# Fitting a nanobody to a Sporichthya ATP-binding protein

How does a binder grip a surface where charged, polar and greasy side chains lie close together? Covering any charge or hydroxyl costs it contact with water, which the binder must repay. This is the problem posed by a patch of strands and loops on an ATP-binding protein from Sporichthya, shown here as what may be a single domain.

Target: MKPRRPAAPRSFVSPFDRPPEVAAEPEVYELGDRVSHDSYGIGTVYALENGAAVTVDFSSGDKRRFTLPCAKLCRL

Starting nanobody: EVQLVESGGGVVQPGGSLRLSCAASGSTSGIRAMAWYRQAPGKQRELVALITSEGTIRSADSVKGRFTISRVNAKDTVYLQMNSLRPEDTALYYCYMLQRRYGVWSDYWGQGTLVTVSS

Predicted structure:
């Protein structure tokens, strides 16, 4: 499931003045999930460390470990 | 099944511009991301830029401000506009597509288009 987008009321400032809504929930990763990273691109979750870290096998050929939460990584 | 066809590579002088295109054909519903990667001789393939189906764009730091990925909404085509090209941008550029259909993930790669930046 992709980041959720809660709706909130706001003043009559343009509806496009605020940044895109950011999912407040931590990503919950499962083995085999497809993910994107800001720098490394598209990958697949290769290993999990009980909510503390994730290792991603990137299509570029690298495996890299990220401690969680990781703002640059998101589930697709 | 999907086929990706890249075009627009070539030889250009430093400071020049090129526009790469990648057209997807076949069973193209369910595109979740498209991307450009590059591989220079003796180097590992690296991300250049990606765009997700939700419109999120990511670019490598080495190309930020110079390269722009874009997508035509009515077509399964992405572009890479490359400006202010440098010799270190010389590489084989690959189009990549991530697809999800009926709960199944598939990855597709193009054959690559060569970009050479040299005087």
């Amino acid at each position: 499931m992709k980041p959720r987008r809660p709706a909130a009321p706001r003043s009559f400032v343009s509806p496009f003045d605020r940044p895109p809504e950011v999912a407040a929930e931590p990503e919950v990763y499962e083995l085999g999930d497809r993910v994107s990273h800001d720098s490394y691109g598209i990958g697949t979750v290769y290993a999990l460390e009980n909510g503390a870290a994730v290792t991603v096998d990137f299509s570029s050929g690298d495996k890299r470990r990220f401690t969680l939460p990781c703002a640059k990584l998101c589930r697709l | 099944e999907v086929q990706l066809v890249e075009s627009g590579g070539g030889v250009v002088q430093p400071g020049g511009s090129l526009r790469l295109s990648c057209a997807a054909s076949g069973s193209t519903s369910g595109i979740r991301a498209m991307a450009w990667y590059r591989q220079a001789p003796g180097k590992q393939r690296e991300l250049v830029a990606l765009i997700t189906s939700e419109g999120t764009i990511r670019s490598a730091d080495s190309v930020k401000g110079r390269f722009t990925i874009s997508r035509v909404n009515a077509k399964d085509t992405v572009y890479l506009q490359m400006n202010s090209l440098r010799p270190e941008d010389t590489a084989l550029y690959y189009c990549y597509m991530l697809q999800r259909r009926y709960g199944v993930w598939s990855d597709y790669w193009g054959q690559g288009t060569l970009v050479t930046v040299s005087s």

All structures and binding effects here come from computation, not experiment. Numbering is sequential along each chain rather than by an antibody scheme. Substitutions are always in the binder, and each mutant is built on and compared with the current lead, initially the starting nanobody.

## The CDR loops across the target's strands

What happens on changing tyrosine 96 to histidine and leucine 98 to phenylalanine? In CDR3, Tyr96 rests against target Ile42 and Ser59, and Leu98 against target Arg34. The pair is predicted to be severely damaging. No reliable bound arrangement emerges, so neither substitution can be singled out.

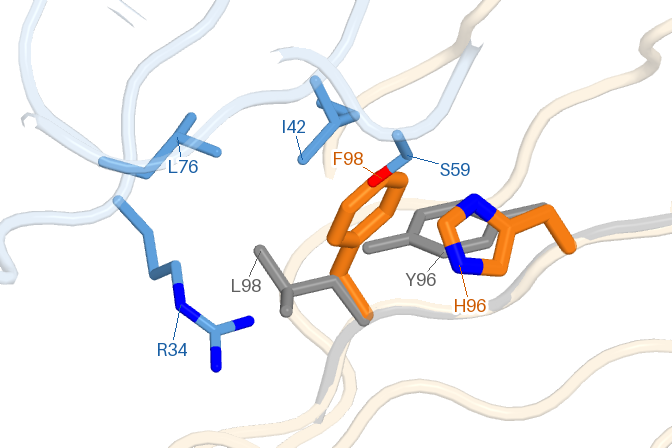
His96 and Phe98 overlaid on the earlier pose near target Arg34, Ile42 and Ser59, with old side chains gray, new ones orange and target residues blue. Here and below, any dashes link polar atoms that lie close in one sampled model; only those that persist from model to model count as bonds in the text.

What about threonine 52 to asparagine, in CDR2? Thr52 only grazes target Leu76. Predicted affinity is lower, and the model cannot place the binder with confidence. So faint an original contact does not explain this.

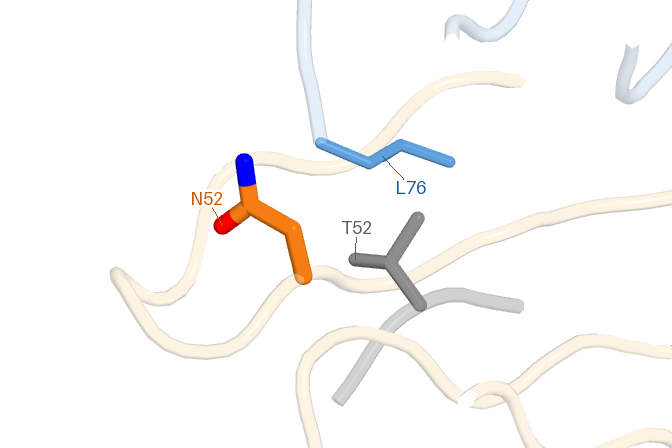
Threonine 52 to asparagine, beside target Leu76.

How do arginine 32 to histidine, arginine 58 to lysine and leucine 98 to methionine fare together? Arg32 in CDR1 brushes target Leu76, Arg58 in CDR2 forms a salt bridge with target Asp38, and Leu98 meets target Arg34. This mutant is expected to be a weaker binder. Lys58 keeps the bridge and hydrogen-bonds to target Ser36, while Met98 also reaches target Leu76. However, the binder shifts and loses some packing against target Tyr40 and Ser60, which may outweigh the gains.

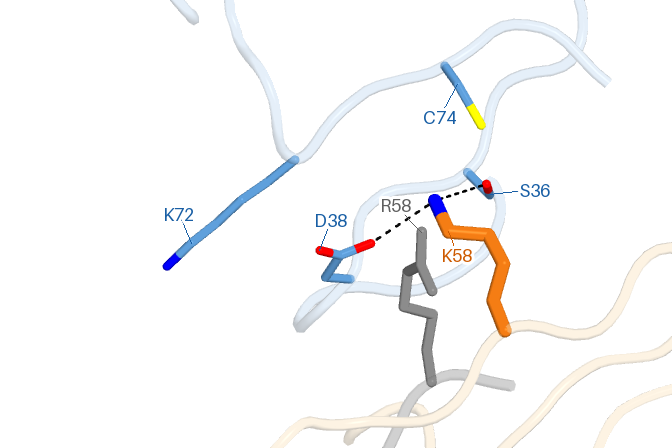
Arginine 58 to lysine, with target Ser36 and Asp38.

What follows from alanine 33 to serine with tryptophan 105 to glutamine? Ala33 skims target Ile42, and Trp105 lies against target Arg34 and Leu76. The substitutions are predicted to destabilize the complex. The binder docks differently, with Ser33 against target Leu76 and Gln105 hydrogen-bonded to the backbone of target Gly32. Losing the broad ring over the arginine may contribute.

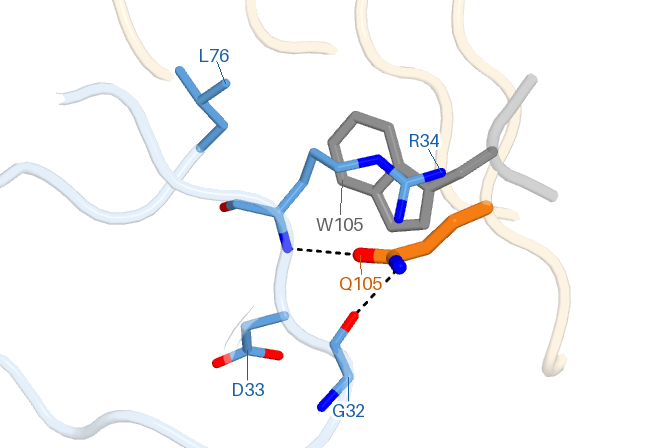
Tryptophan 105 to glutamine, with target Gly32, Arg34 and Leu76.

What is the effect of serine 59 to glycine, tyrosine 96 to glycine and aspartate 107 to glutamate? The binder's Ser59 lightly touches target Asp38, Tyr96 covers target Ile42 and Ser59, and Asp107 pairs with target Arg34. Predicted affinity is far lower, with no dependable pose. Glutamate preserves the charge, so the missing ring is a plausible but unisolated cause.

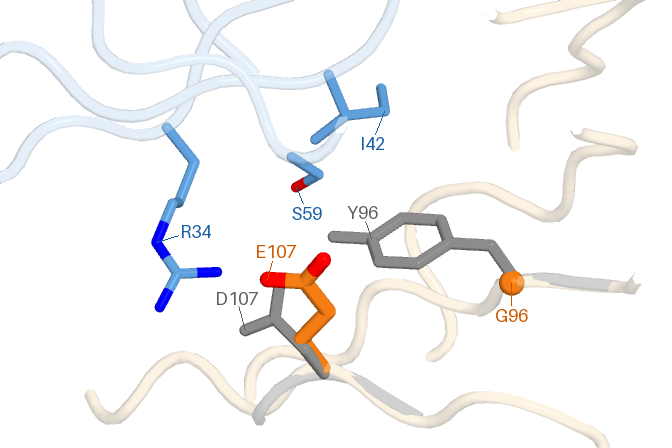
Gly96 and Glu107 overlaid on the earlier pose, near target Arg34, Ile42 and Ser59.

And arginine 32 to glutamine, alanine 33 to asparagine and arginine 58 to leucine? Arg32 and Ala33 have marginal contacts with target Leu76 and Ile42 respectively, while Arg58 pairs with target Asp38. A much weaker binder is expected. Its placement is uncertain, perhaps partly because leucine cannot form a salt bridge.

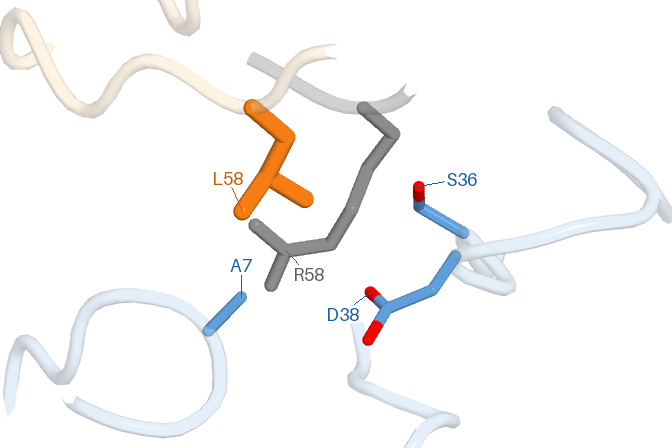
Arginine 58 to leucine, near target Ser36 and Asp38.

What do leucine 50 to phenylalanine, tyrosine 96 to arginine and aspartate 107 to asparagine do? Leu50 and Tyr96 both contact target Ile42, and Asp107 balances target Arg34. The set is predicted to destabilize the complex greatly. No trustworthy pose results, but adding positive charge and removing negative charge near an arginine could be unfavorable.

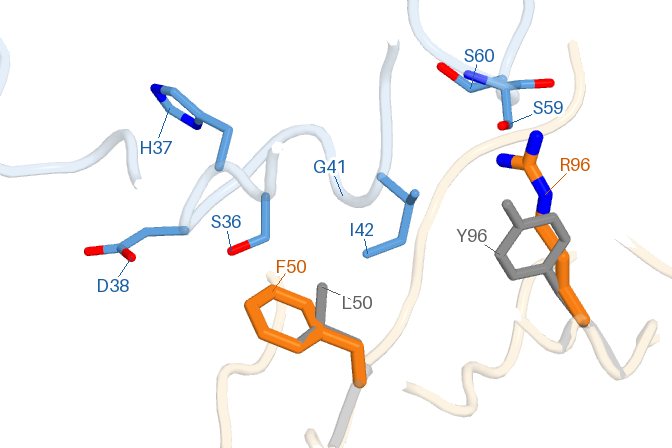
Phe50 and Arg96 overlaid on the earlier pose, with target Gly41, Ile42 and Ser59.

How does the complex respond to arginine 32 to lysine, threonine 52 to asparagine and leucine 98 to aspartate? Arg32 and Thr52 graze target Leu76, and Leu98 leans on target Arg34. The combination is predicted to be advantageous and becomes the current lead, with all three substitutions carried forward. Asp98 forms a salt bridge with target Arg34 and contacts target Ile42, while Lys32 and Asn52 make no lasting contact. The binder shifts, and its framework Gln44 gains a hydrogen bond to target Arg64. The new charge pair is the likeliest contributor, though it is not tested alone.

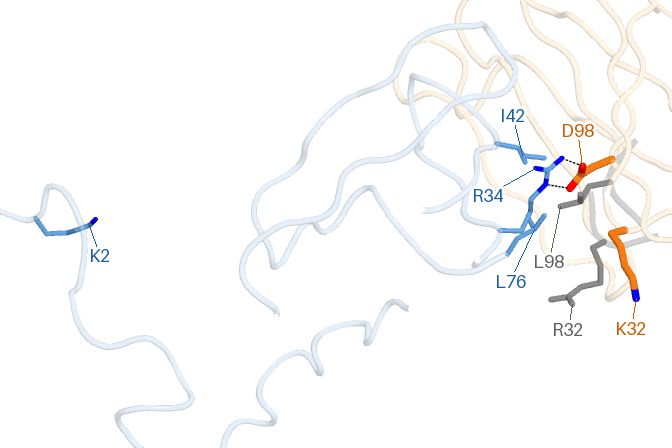
Leucine 98 to aspartate and arginine 32 to lysine, with target Arg34, Ile42 and Leu76.

## Around target Asp38 and Ile42

What comes of arginine 58 to lysine with aspartate 98 to lysine? Arg58 now contacts target Cys74 as well as Asp38, and Asp98 pairs with target Arg34. Predicted affinity falls sharply, and no convincing pose is found. Repulsion between Lys98 and that arginine is a reasonable suspect.

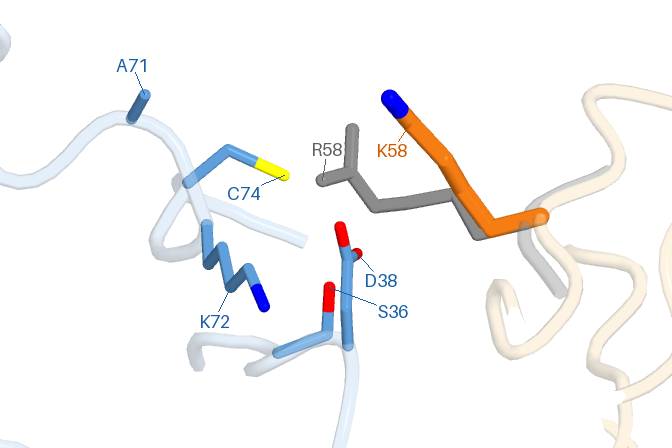
Arginine 58 to lysine, overlaid on the earlier pose near target Asp38 and Cys74.

How does tyrosine 96 to tryptophan fare? Tyr96 sits against target Ile42 and Ser59, hydrogen-bonding to the serine. The substitution is predicted to be highly damaging. The binder has no well-defined placement, suggesting that the double ring is too bulky here.

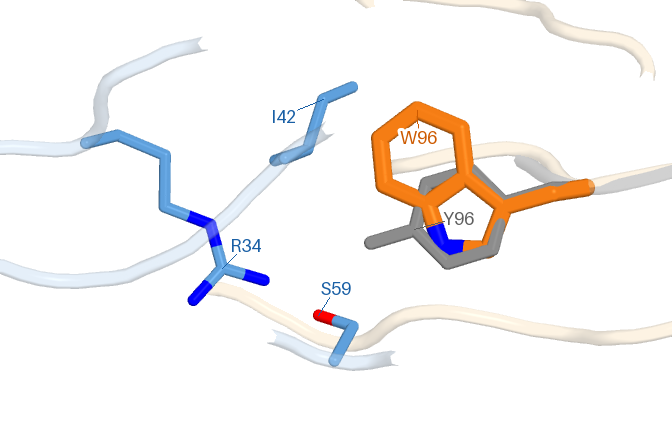
Tyrosine 96 to tryptophan, overlaid on the earlier pose near target Ile42 and Ser59.

What about leucine 50 to phenylalanine, arginine 58 to glutamine and tyrosine 96 to arginine? Leu50 and Tyr96 flank target Ile42, and Arg58 bridges to target Asp38. This is expected to be a far weaker binder. Phe50 reaches more of the target, but Gln58 touches target Asp38 without a salt bridge, and Arg96 lies near the like charge of target Arg34. Binder Leu47 also loses its backbone hydrogen bond to target Ser39. The worsened polar pairing probably outweighs the extra packing.

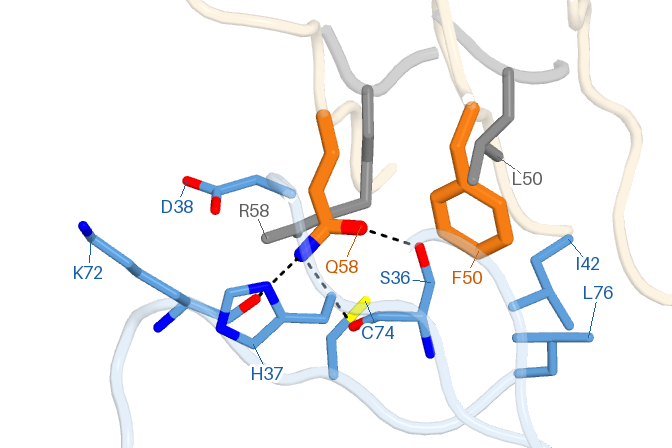
Arginine 58 to glutamine and leucine 50 to phenylalanine, with target Asp38, Ile42 and Leu76.

What does arginine 58 to methionine do alone? Arg58 pairs with target Asp38 and lies against target Cys74. The change is predicted to destabilize the complex strongly. Met58 still touches the aspartate, but the salt bridge is gone, as is the bond from binder Gln44 to target Arg64. A long side chain without the charge appears insufficient.

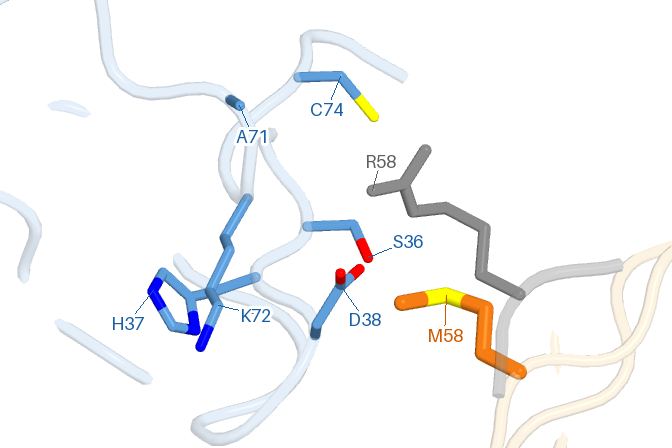
Arginine 58 to methionine, with target Asp38 and Cys74.

And tyrosine 96 to leucine? Tyr96 offers its ring to target Ile42 and Ser59 and a hydrogen bond to the latter. Predicted affinity is lower. Leu96 scarcely reaches either residue, so being hydrophobic seems inadequate without the ring's reach and shape.

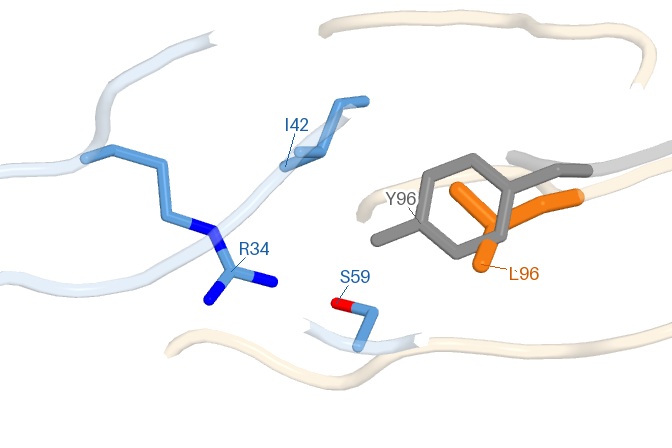
Tyrosine 96 to leucine, with target Ile42 and Ser59.

## The rim near target Leu76 and the surface around Arg34

What is the result of glutamate 54 to arginine with serine 106 to asparagine? Glu54 in CDR2 has no persistent target contact, and Ser106 in CDR3 just brushes target Arg34. The mutant is expected to be a stronger binder, and both substitutions enter the current lead. Arg54 hydrogen-bonds to the backbone of target Leu76, while Asn106 makes no steady contact. Leu76 ends the modelled chain, where a carboxylate would favor arginine over glutamate. That may explain the gain, although the substitutions are not separated.

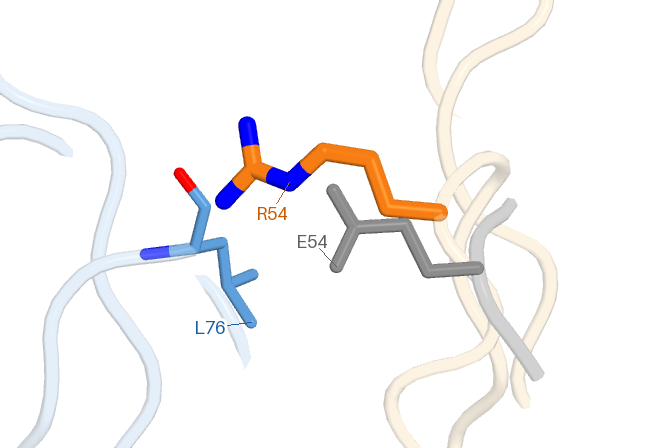
Glutamate 54 to arginine, beside target Leu76.

How does tyrosine 96 to phenylalanine compare? In the current lead, Tyr96 contacts target Ile42 and Ser59 and hydrogen-bonds to target Arg34 and Ser59. Predicted affinity is higher, and Phe96 is carried forward. It retains the packing without those hydrogen bonds. The ring seems to be what matters, and the hydroxyl may not have repaid the cost of leaving water.

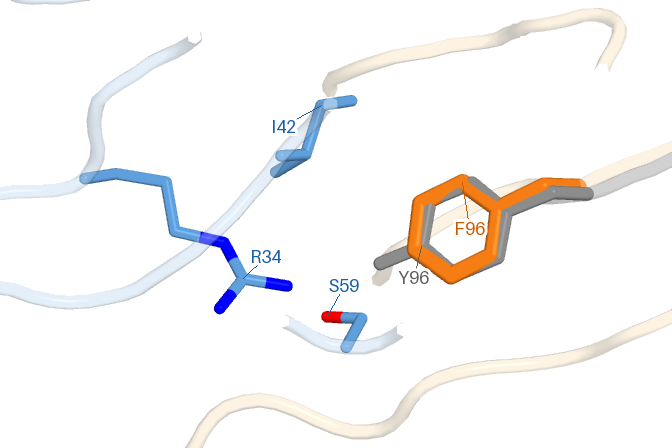
Tyrosine 96 to phenylalanine, with target Arg34, Ile42 and Ser59.

What happens with leucine 50 to lysine and aspartate 98 to leucine? Leu50 rests on target Ile42, and Asp98 pairs with target Arg34. Together they are predicted to be very damaging, leaving no credible pose. Placing a charge against isoleucine and removing a salt bridge could each contribute.

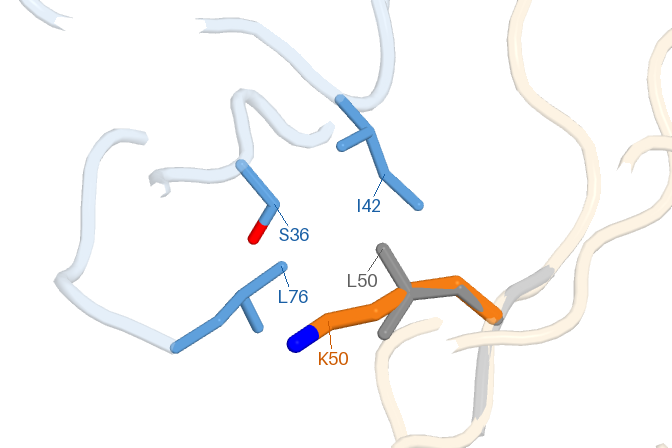
Leucine 50 to lysine, overlaid on the earlier pose near target Ile42.

What about alanine 33 to glutamate, phenylalanine 96 to lysine and aspartate 107 to glutamine? Ala33 grazes target Ile42, Phe96 covers target Ile42 and Ser59, and Asp107 bonds to target Arg34 and Ser59. A much weaker binder is expected. Glu33 gains a salt bridge to target Arg34, but Gln107 loses that bridge, bonding instead to the backbone of target Phe58. Lys96 hardly touches target Ile42, and binder Asp61 loses its pairing with target Lys72. The new bridge apparently cannot offset these losses.

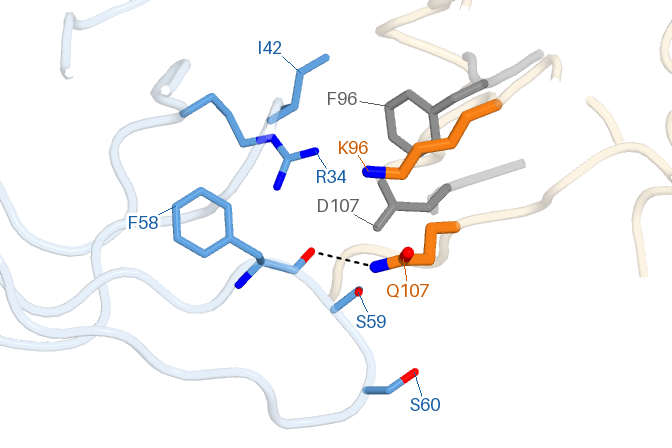
Phenylalanine 96 to lysine and aspartate 107 to glutamine, with target Arg34, Ile42, Phe58 and Ser59.

## What the target wants from a binder

The best design carries Lys32, Asn52, Arg54, Phe96, Asp98 and Asn106. Its predicted affinity is far higher than the starting nanobody's, and its interface is modelled with confidence.

Best design: EVQLVESGGGVVQPGGSLRLSCAASGSTSGIKAMAWYRQAPGKQRELVALINSRGTIRSADSVKGRFTISRVNAKDTVYLQMNSLRPEDTALYYCFMDQRRYGVWNDYWGQGTLVTVSS

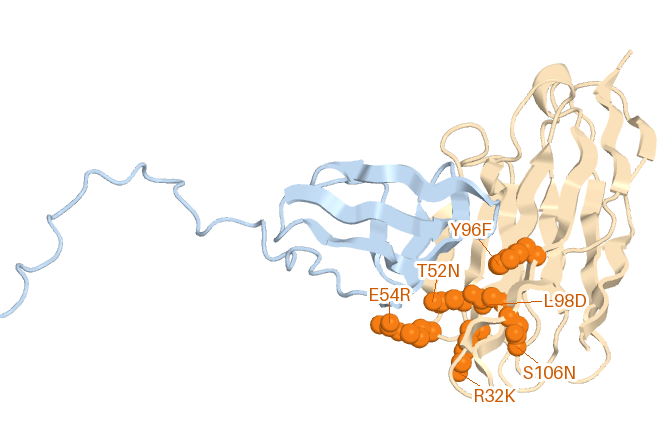
The whole complex, with the target pale blue, the binder pale orange and side chains that differ from the start as orange spheres.

The predictions favor a hydrophobic center ringed by matched charges. Target Ile42 suits binder Leu50 and a six-membered aromatic ring at 96, preferably phenylalanine. Target Arg34 is best served by Asp98 and Asp107, with Trp105 alongside. Target Asp38 favors Arg58, and Arg54 suits the target's chain end. Of these positions, only 58 and 96 are tested by single substitutions.

The framework also contributes, though it is never varied: binder Tyr37 and Leu47 hydrogen-bond to the backbone of target Ile42 and Ser39 respectively, Gln44 and Asp61 engage target Arg64 and Lys72, and Trp109 covers target Ser59 and Ser60.

The predictions argue against removing the charge at 58, enlarging or discarding the ring at 96, and placing positive side chains at 96 or 98, close to target Arg34.